# Side-chain changes in a minibinder against a DUF4326 domain-containing protein

The target was a DUF4326 domain-containing protein from Pseudonocardiaceae.

Target sequence: MIGWSQDELARLELLSAGEPVSVSMRAGVHPRLISWAKSNGLFVRIDRGTKWGNPFVLGRDGDRDTVIERYQHRLACEDSLLAALGELAGKALGCWCAPRRCHGDVLAGILHAGL

Starting minibinder: MSEEELEEFIEAYKLAKKEFRAALERLIENSSSEEDREEIRKIYLLIRAKAAAIFLIIVEEERKKLRENQ

Predicted starting complex, target first:
């Protein structure tokens, strides 16, 4: 896997095992992993352009832990999103924040705990 | 909640999840209609997702309390 970072290889291992995992859409962070995931039909965006986005803005609505906690509490009350979580099963979850902790970790955690 | 009580809560959740899945599988197997099976699966997935979401909130809050209270 020429040119793949260690972080990309670790995330690929998780995806290959069927686990959903956050991937960063920021240029240069996970370019090979995202290309691979798209080629395999395993890439789904979870950023603010999608229904999965975190509406709580870092800084404006709190620090990183606060905005993630607010997302977690909101998601628990969103039946339509919870019912749609199957769309994310086994997918590379495209965001702008990985490897920093983000709402993608909430989504992945629910899928993992829900098995 | 104490550290021991939290561990017991987590294990109780895991057991309940396992038993609920087994009960679902029996219900699906005994259903005579594909329409009914599909509806049962949808309800199951929603309930499991909500339970998991609530479970993680509780566990994270209790772990935070344990760290803060030493």
């Amino acid at each position: 896997m020429i040119g793949w970072s260690q972080d990309e290889l670790a995330r690929l291992e998780l995806l290959s095992a069927g686990e959903p995992v956050s991937v960063s859409m920021r240029a240069g962070v996970h370019p090979r992993l995202i290309s691979w995931a798209k080629s395999n039909g395993l890439f789904v965006r979870i950023d603010r352009g999608t229904k999965w986005g975190n509406p709580f803005v870092l800084g404006r609505d709190g620090d990183r832990d606060t905005v993630i906690e607010r997302y977690q509490h909101r998601l628990a009350c969103e039946d339509s999103l919870l019912a749609a979580l199957g769309e994310l099963a086994g997918k590379a979850l495209g965001c702008w924040c990985a490897p920093r902790r983000c709402h993608g970790d909430v989504l992945a955690g629910i899928l993992h705990a829900g098995l | 909640m104490s550290e021991e009580e939290l561990e017991e809560f987590i294990e109780a959740y895991k057991l309940a999840k396992k038993e609920f899945r087994a009960a679902l599988e029996r219900l699906i197997e005994n259903s005579s209609s594909e329409e009914d099976r599909e509806e049962i699966r949808k309800i199951y997935l929603l309930i499991r997702a909500k339970a998991a979401a609530i479970f993680l909130i509780i566990v994270e809050e209790e772990r935070k309390k344990l760290r803060e209270n030493q």

All structures were predicted, and every binding outcome was computed from them rather than measured.

## I57Q

I57Q sharply reduced predicted binding. In the starting design, Ile57 on the binder's second helix lay against target Gln72 and His73. The mutant could not be placed reliably on the target, so its contacts were uncertain, but polar glutamine may have been a poor substitute for a branched hydrocarbon there. The starting design remained the current lead.

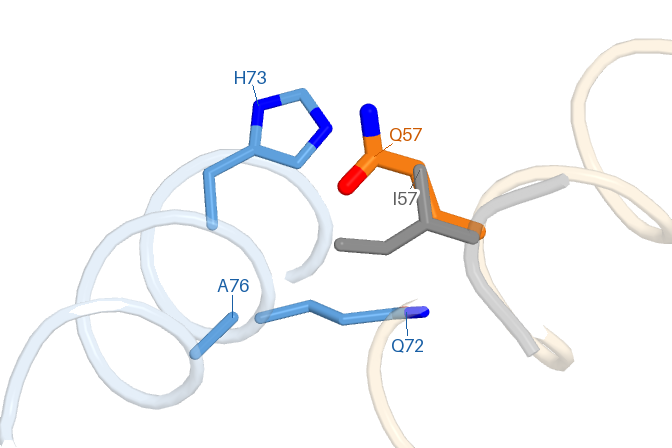
I57Q beside target Gln72, His73 and Ala76, with the old side chain in gray, the new one in orange and target residues in blue. Only one of the repeated predictions is pictured each time, with dashes for its possible hydrogen bonds; some don't hold up in repeat predictions, and the text doesn't count them.

## L46V

Predicted binding also fell steeply with L46V, which was dropped. Leu46, on the binder's second helix, had reached target Asp79, Leu82 and Ala83, whereas valine met only Ala83. Both side chains are hydrophobic, so the shorter reach was the likely cause.

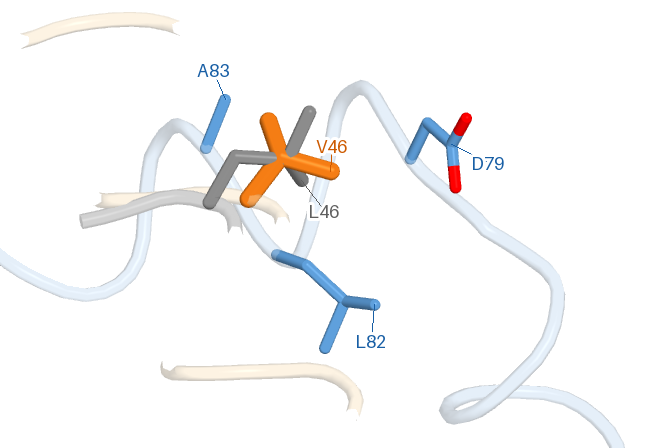
L46V with target Asp79, Leu82 and Ala83.

## A49L

A49L greatly improved predicted binding. Ala49, on the binder's second helix, had touched only target Leu82. Leucine instead nestled among target Leu85, Ile110, Leu111 and Leu115, probably burying hydrophobic surface that a methyl group could not reach. Binder Arg48 stopped resting against target Gly114. This mutant became the current lead.

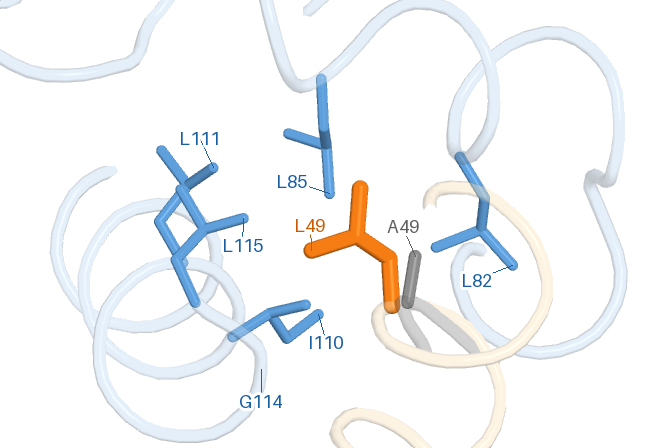
A49L with target Leu82, Leu85, Ile110, Leu111, Gly114 and Leu115.

## Y44A+L46F

Y44A+L46F improved predicted binding, and both changes were carried into the current lead. Binder position 44, also on the second helix, had no lasting target contact before or after. Phe46 kept leucine's partners, target Asp79, Leu82 and Ala83. Its broader ring may have covered them more fully, but neither change was tested alone.

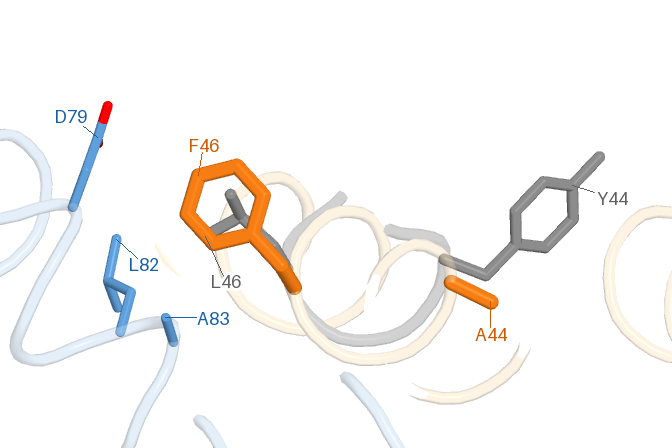
Y44A+L46F with target Asp79, Leu82 and Ala83.

## A53Y

With A53Y, predicted binding was greatly reduced, and the current lead was kept. The binder's Ala53 had fitted against target Ala76 and Ile110, while the mutant had no dependable docked arrangement. A tyrosine ring was probably too bulky for a spot where the helices approached so closely.

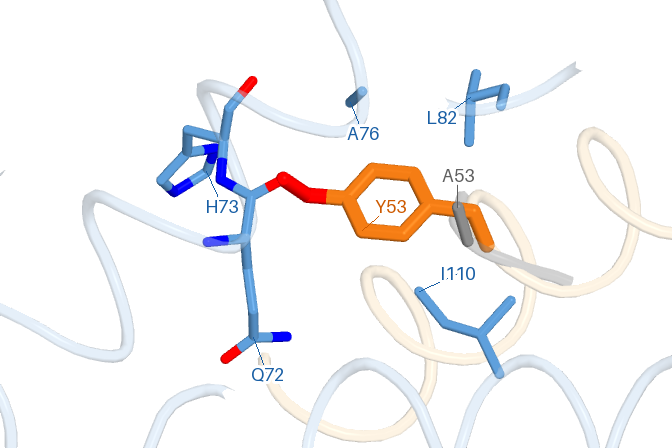
A53Y with target Gln72, His73, Ala76, Leu82 and Ile110.

## L56P

L56P reduced predicted binding and was not retained. Binder Leu56 had covered target Gly109, Ile110 and Ala113, but proline only grazed Gln72. Binder Tyr13 and Arg48 lost hydrogen bonds to the target backbone at Ala113 and Leu115, respectively. New contacts, from binder Arg48 and Leu49 to target Gly114 and from binder Ala53 to target Leu82, did not compensate. Proline lacks a backbone amide hydrogen and may also have distorted the second helix.

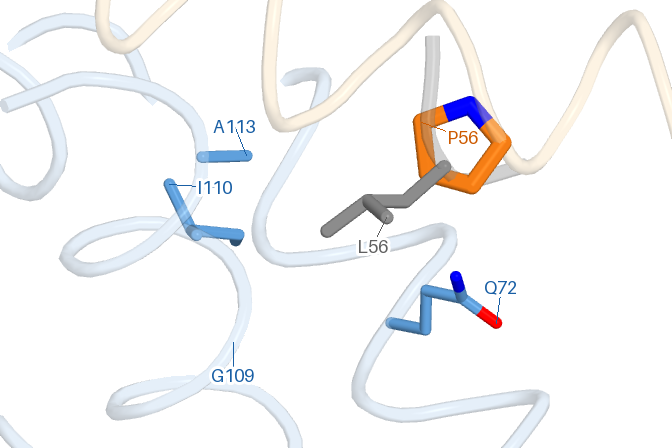
L56P with target Gln72, Gly109, Ile110 and Ala113.

## R21Y+I43V

Predicted binding was reduced by R21Y+I43V, and the pair was set aside. Arg21, on the binder's first helix, had hydrogen-bonded to the backbone of target Leu115. Tyrosine bonded to the backbones of both Gly114 and Leu115 and leaned against Leu115. Binder position 43 made no steady target contact with either side chain. The contacts did not explain the decline.

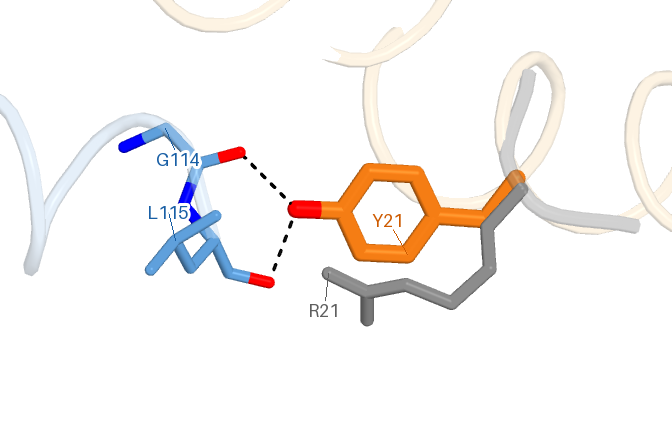
R21Y with target Gly114 and Leu115.

## E34P+R48M

E34P+R48M left predicted binding essentially unchanged, so the current lead stood. Binder position 34 did not engage the target before or after. Binder Arg48 had hydrogen-bonded to the backbones of target Gly114 and Leu115 and rested against Leu115, whereas methionine merely brushed them. Binder Ala52 also lost contact with target Ile110. These losses may have been offset at target Gly114, which gained packing from binder Lys17 and a backbone hydrogen bond from binder Arg21.

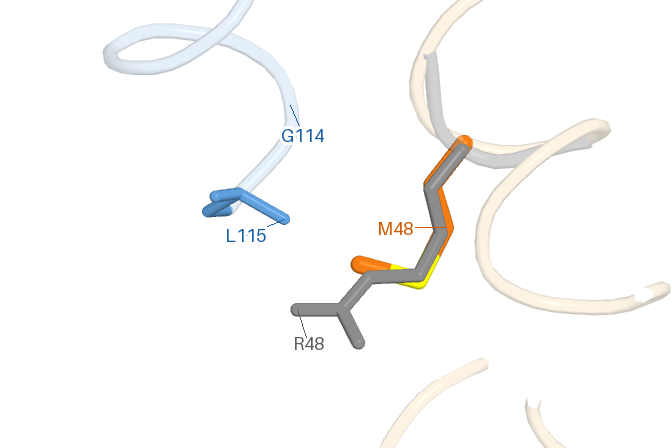
R48M with target Gly114 and Leu115.

## E60D

E60D made no appreciable difference to predicted binding and was not adopted. Glu60, late in the binder's second helix, scarcely reached target Gln72 in the current lead. The shorter aspartate formed a hydrogen bond with it, perhaps gaining little because water competes for such bonds.

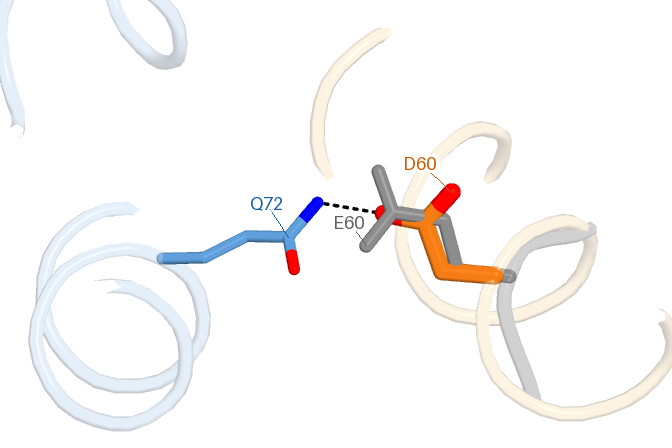
E60D with target Gln72.

## R21L+L49Q

R21L+L49Q caused a large reduction in predicted binding and was discarded. Leucine at binder position 21 gave up the hydrogen bond to the backbone of target Leu115. Binder Gln49 still met target Leu85 but lacked leucine's contacts with Ile110 and Leu111, and binder Ala52 also parted from target Ile110. A polar amide in this hydrophobic patch was plausibly costly, although its effect was not separated from that of R21L.

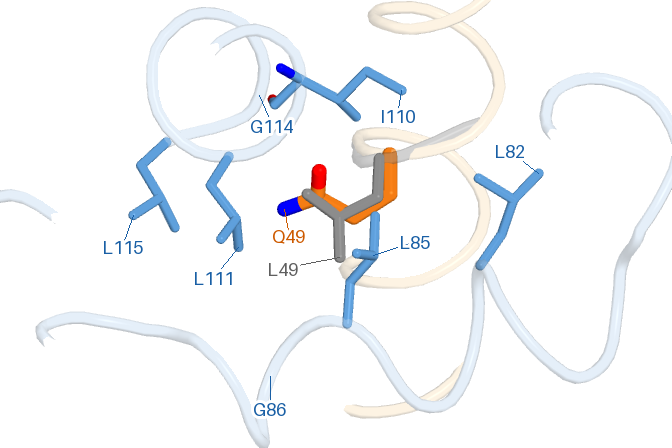
L49Q with target Leu82, Leu85, Gly86, Ile110, Leu111, Gly114 and Leu115.

## R48K

Predicted binding held about level with R48K, and the current lead was kept. Lysine preserved the positive charge but only skimmed target Gly114, without arginine's hydrogen bonds to the Gly114 and Leu115 backbones. This single change suggested that those bonds contributed little.

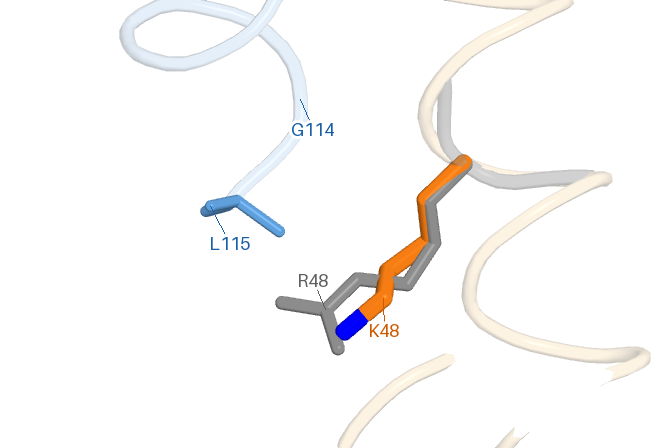
R48K with target Gly114 and Leu115.

## E34P

E34P alone left predicted binding much as it was and was not carried forward. Neither side chain made a lasting target contact. Position 34 lay near the start of the binder's second helix, where proline is generally easier to accommodate than in later turns.

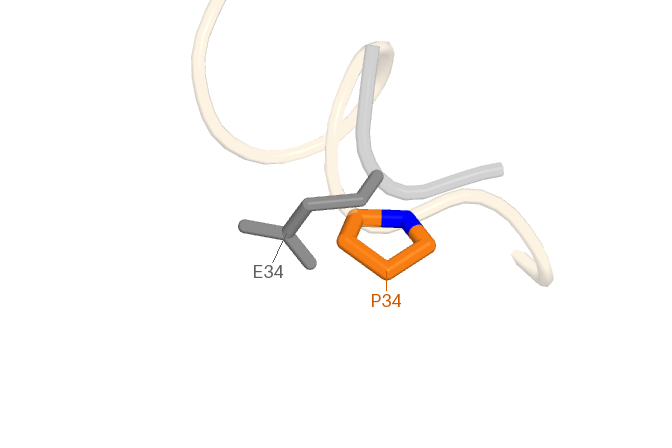
E34P, with no target residue close enough to be drawn.

## F46H+K50F

F46H+K50F strongly reduced predicted binding, and neither change was kept. Binder His46 retained contact with target Leu82 and Ala83 but lost Asp79. One turn along, binder Lys50 had formed a salt bridge with target Asp79, hydrogen-bonded to the Ala76 backbone and lain along Leu82. Phenylalanine preserved only the Leu82 contact. Leaving Asp79 without its charged partner and making position 46 more polar could each have contributed.

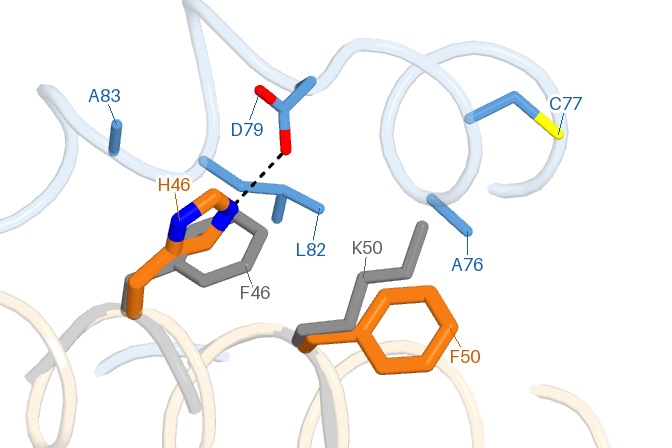
F46H+K50F with target Ala76, Cys77, Asp79, Leu82 and Ala83.

## Y13S+K17V

The Y13S+K17V mutant showed reduced predicted binding and was dropped. Tyr13 and Lys17, on the binder's first helix, had both hydrogen-bonded to the backbone of target Ala113. Neither replacement held a target contact, probably because both were too short, and valine's side chain cannot form hydrogen bonds. Binder Arg48 also lost its bond to target Leu115, and binder Ala52 its contact with target Ile110.

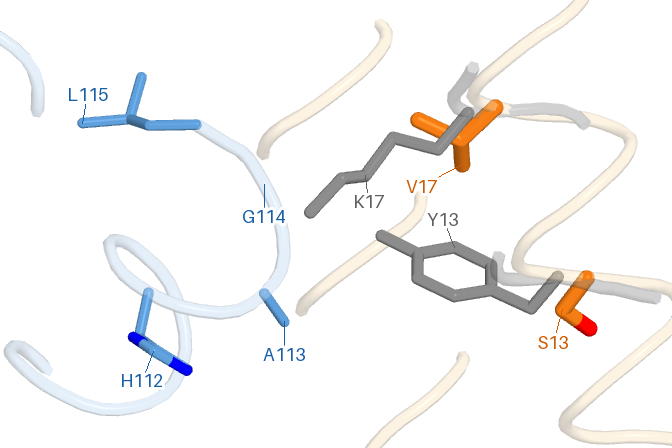
Y13S+K17V with target His112, Ala113, Gly114 and Leu115.

## L27A+R48M

Predicted binding was effectively unchanged with L27A+R48M, leaving the current lead in place. Position 27, on the binder's first helix, had no steady target contact in either form. Binder Met48 again only brushed target Gly114 and Leu115, while binder Lys17 and Arg21 settled against those residues, respectively. Arginine's hydrogen bonds from position 48 again appeared dispensable.

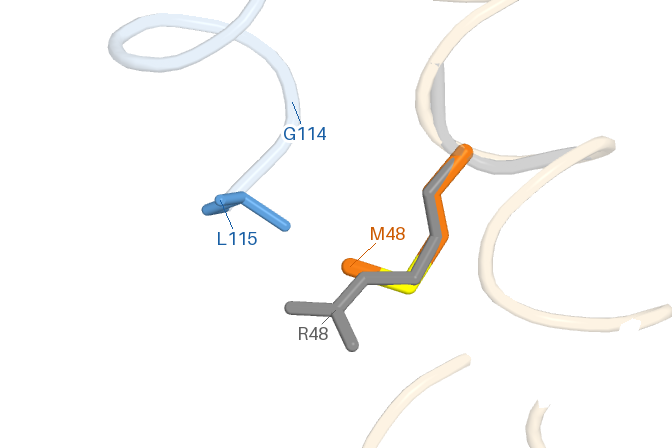
R48M with target Gly114 and Leu115.

## Y13V+L45W

Y13V+L45W reduced predicted binding by a wide margin and was not retained. Leu45, on the binder's second helix, had only lightly touched target Gly86 and Leu115, whereas tryptophan pressed against Gly86 and Leu111. Binder Val13, however, lacked tyrosine's hydrogen bond to target Ala113. Binder Arg48 lost its bond to target Leu115, and binder Ala52 drew away from target Ile110. The missing tyrosine, crowding by tryptophan, or both may have been responsible.

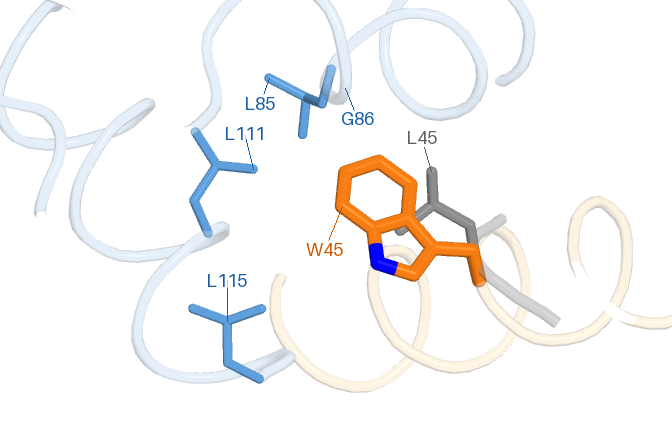
L45W with target Leu85, Gly86, Leu111 and Leu115.

## R48Q

R48Q had little effect on predicted binding and was not adopted. Glutamine kept the hydrogen bond to the backbone of target Gly114 but none of arginine's contacts with Leu115. A positive charge at binder position 48 thus seemed unnecessary.

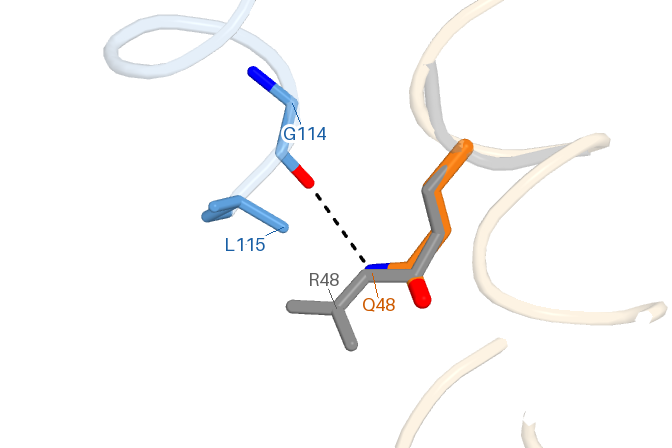
R48Q with target Gly114 and Leu115.

## Y13L+F46H

Predicted binding was much reduced with Y13L+F46H, and the current lead stood. Binder Leu13 could not replace tyrosine's hydrogen bond to target Ala113. Binder His46 still contacted target Asp79, Leu82 and Ala83 and added a hydrogen bond to the Asp79 backbone. Elsewhere, binder Leu49 gained contact with target Gly114, and binder Arg48 lost its bond to target Leu115. Every mutant lacking Tyr13 or carrying His46 had fared worse, but always alongside a second change, so the cause remained unresolved.

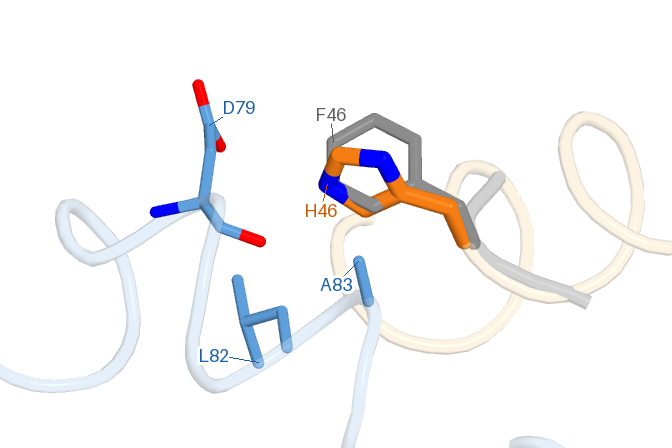
F46H with target Asp79, Leu82 and Ala83.

## Y44A+L46F+A49L

The best design overall carried Y44A+L46F+A49L. Its predicted binding was greatly improved over the start, and its interface was modelled with confidence.

Final sequence: MSEEELEEFIEAYKLAKKEFRAALERLIENSSSEEDREEIRKIALFIRLKAAAIFLIIVEEERKKLRENQ

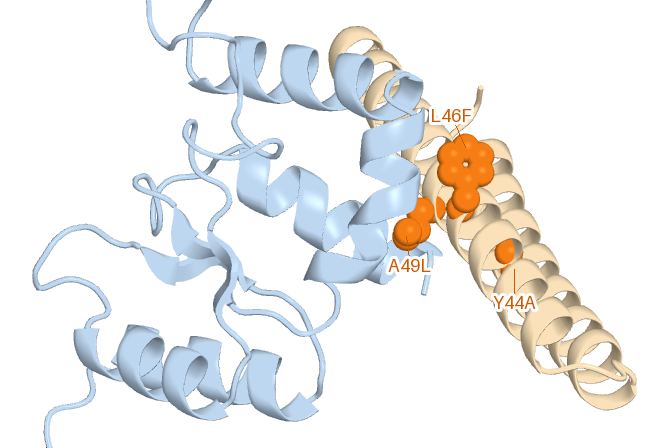
The final complex, with the target in pale blue, the binder in pale orange and the side chains changed by Y44A+L46F+A49L as orange spheres.

The predictions favored a largely hydrophobic face on the binder's second helix. Position 49 suited a leucine reaching target Leu85, Ile110 and Leu111, and position 46 a large nonpolar side chain spanning target Asp79, Leu82 and Ala83. The binder's small Ala53 and aliphatic Leu56 and Ile57 continued this face, along with Ala52, which was never varied. The favored design also kept binder Lys50 paired with target Asp79, and long hydrogen-bond donors at binder positions 13, 17 and 21 facing the target's C-terminal backbone, although these were changed only in pairs.

Binder position 48 tolerated methionine, lysine and glutamine, position 60 aspartate, and position 34 proline. The predictions argued against a shorter side chain at 46, bulk at 53, proline at 56 and glutamine at 57. Less certainly, they disfavored polar side chains at 46 or 49, tryptophan at 45, and loss of Lys50 or the first helix's contacting residues.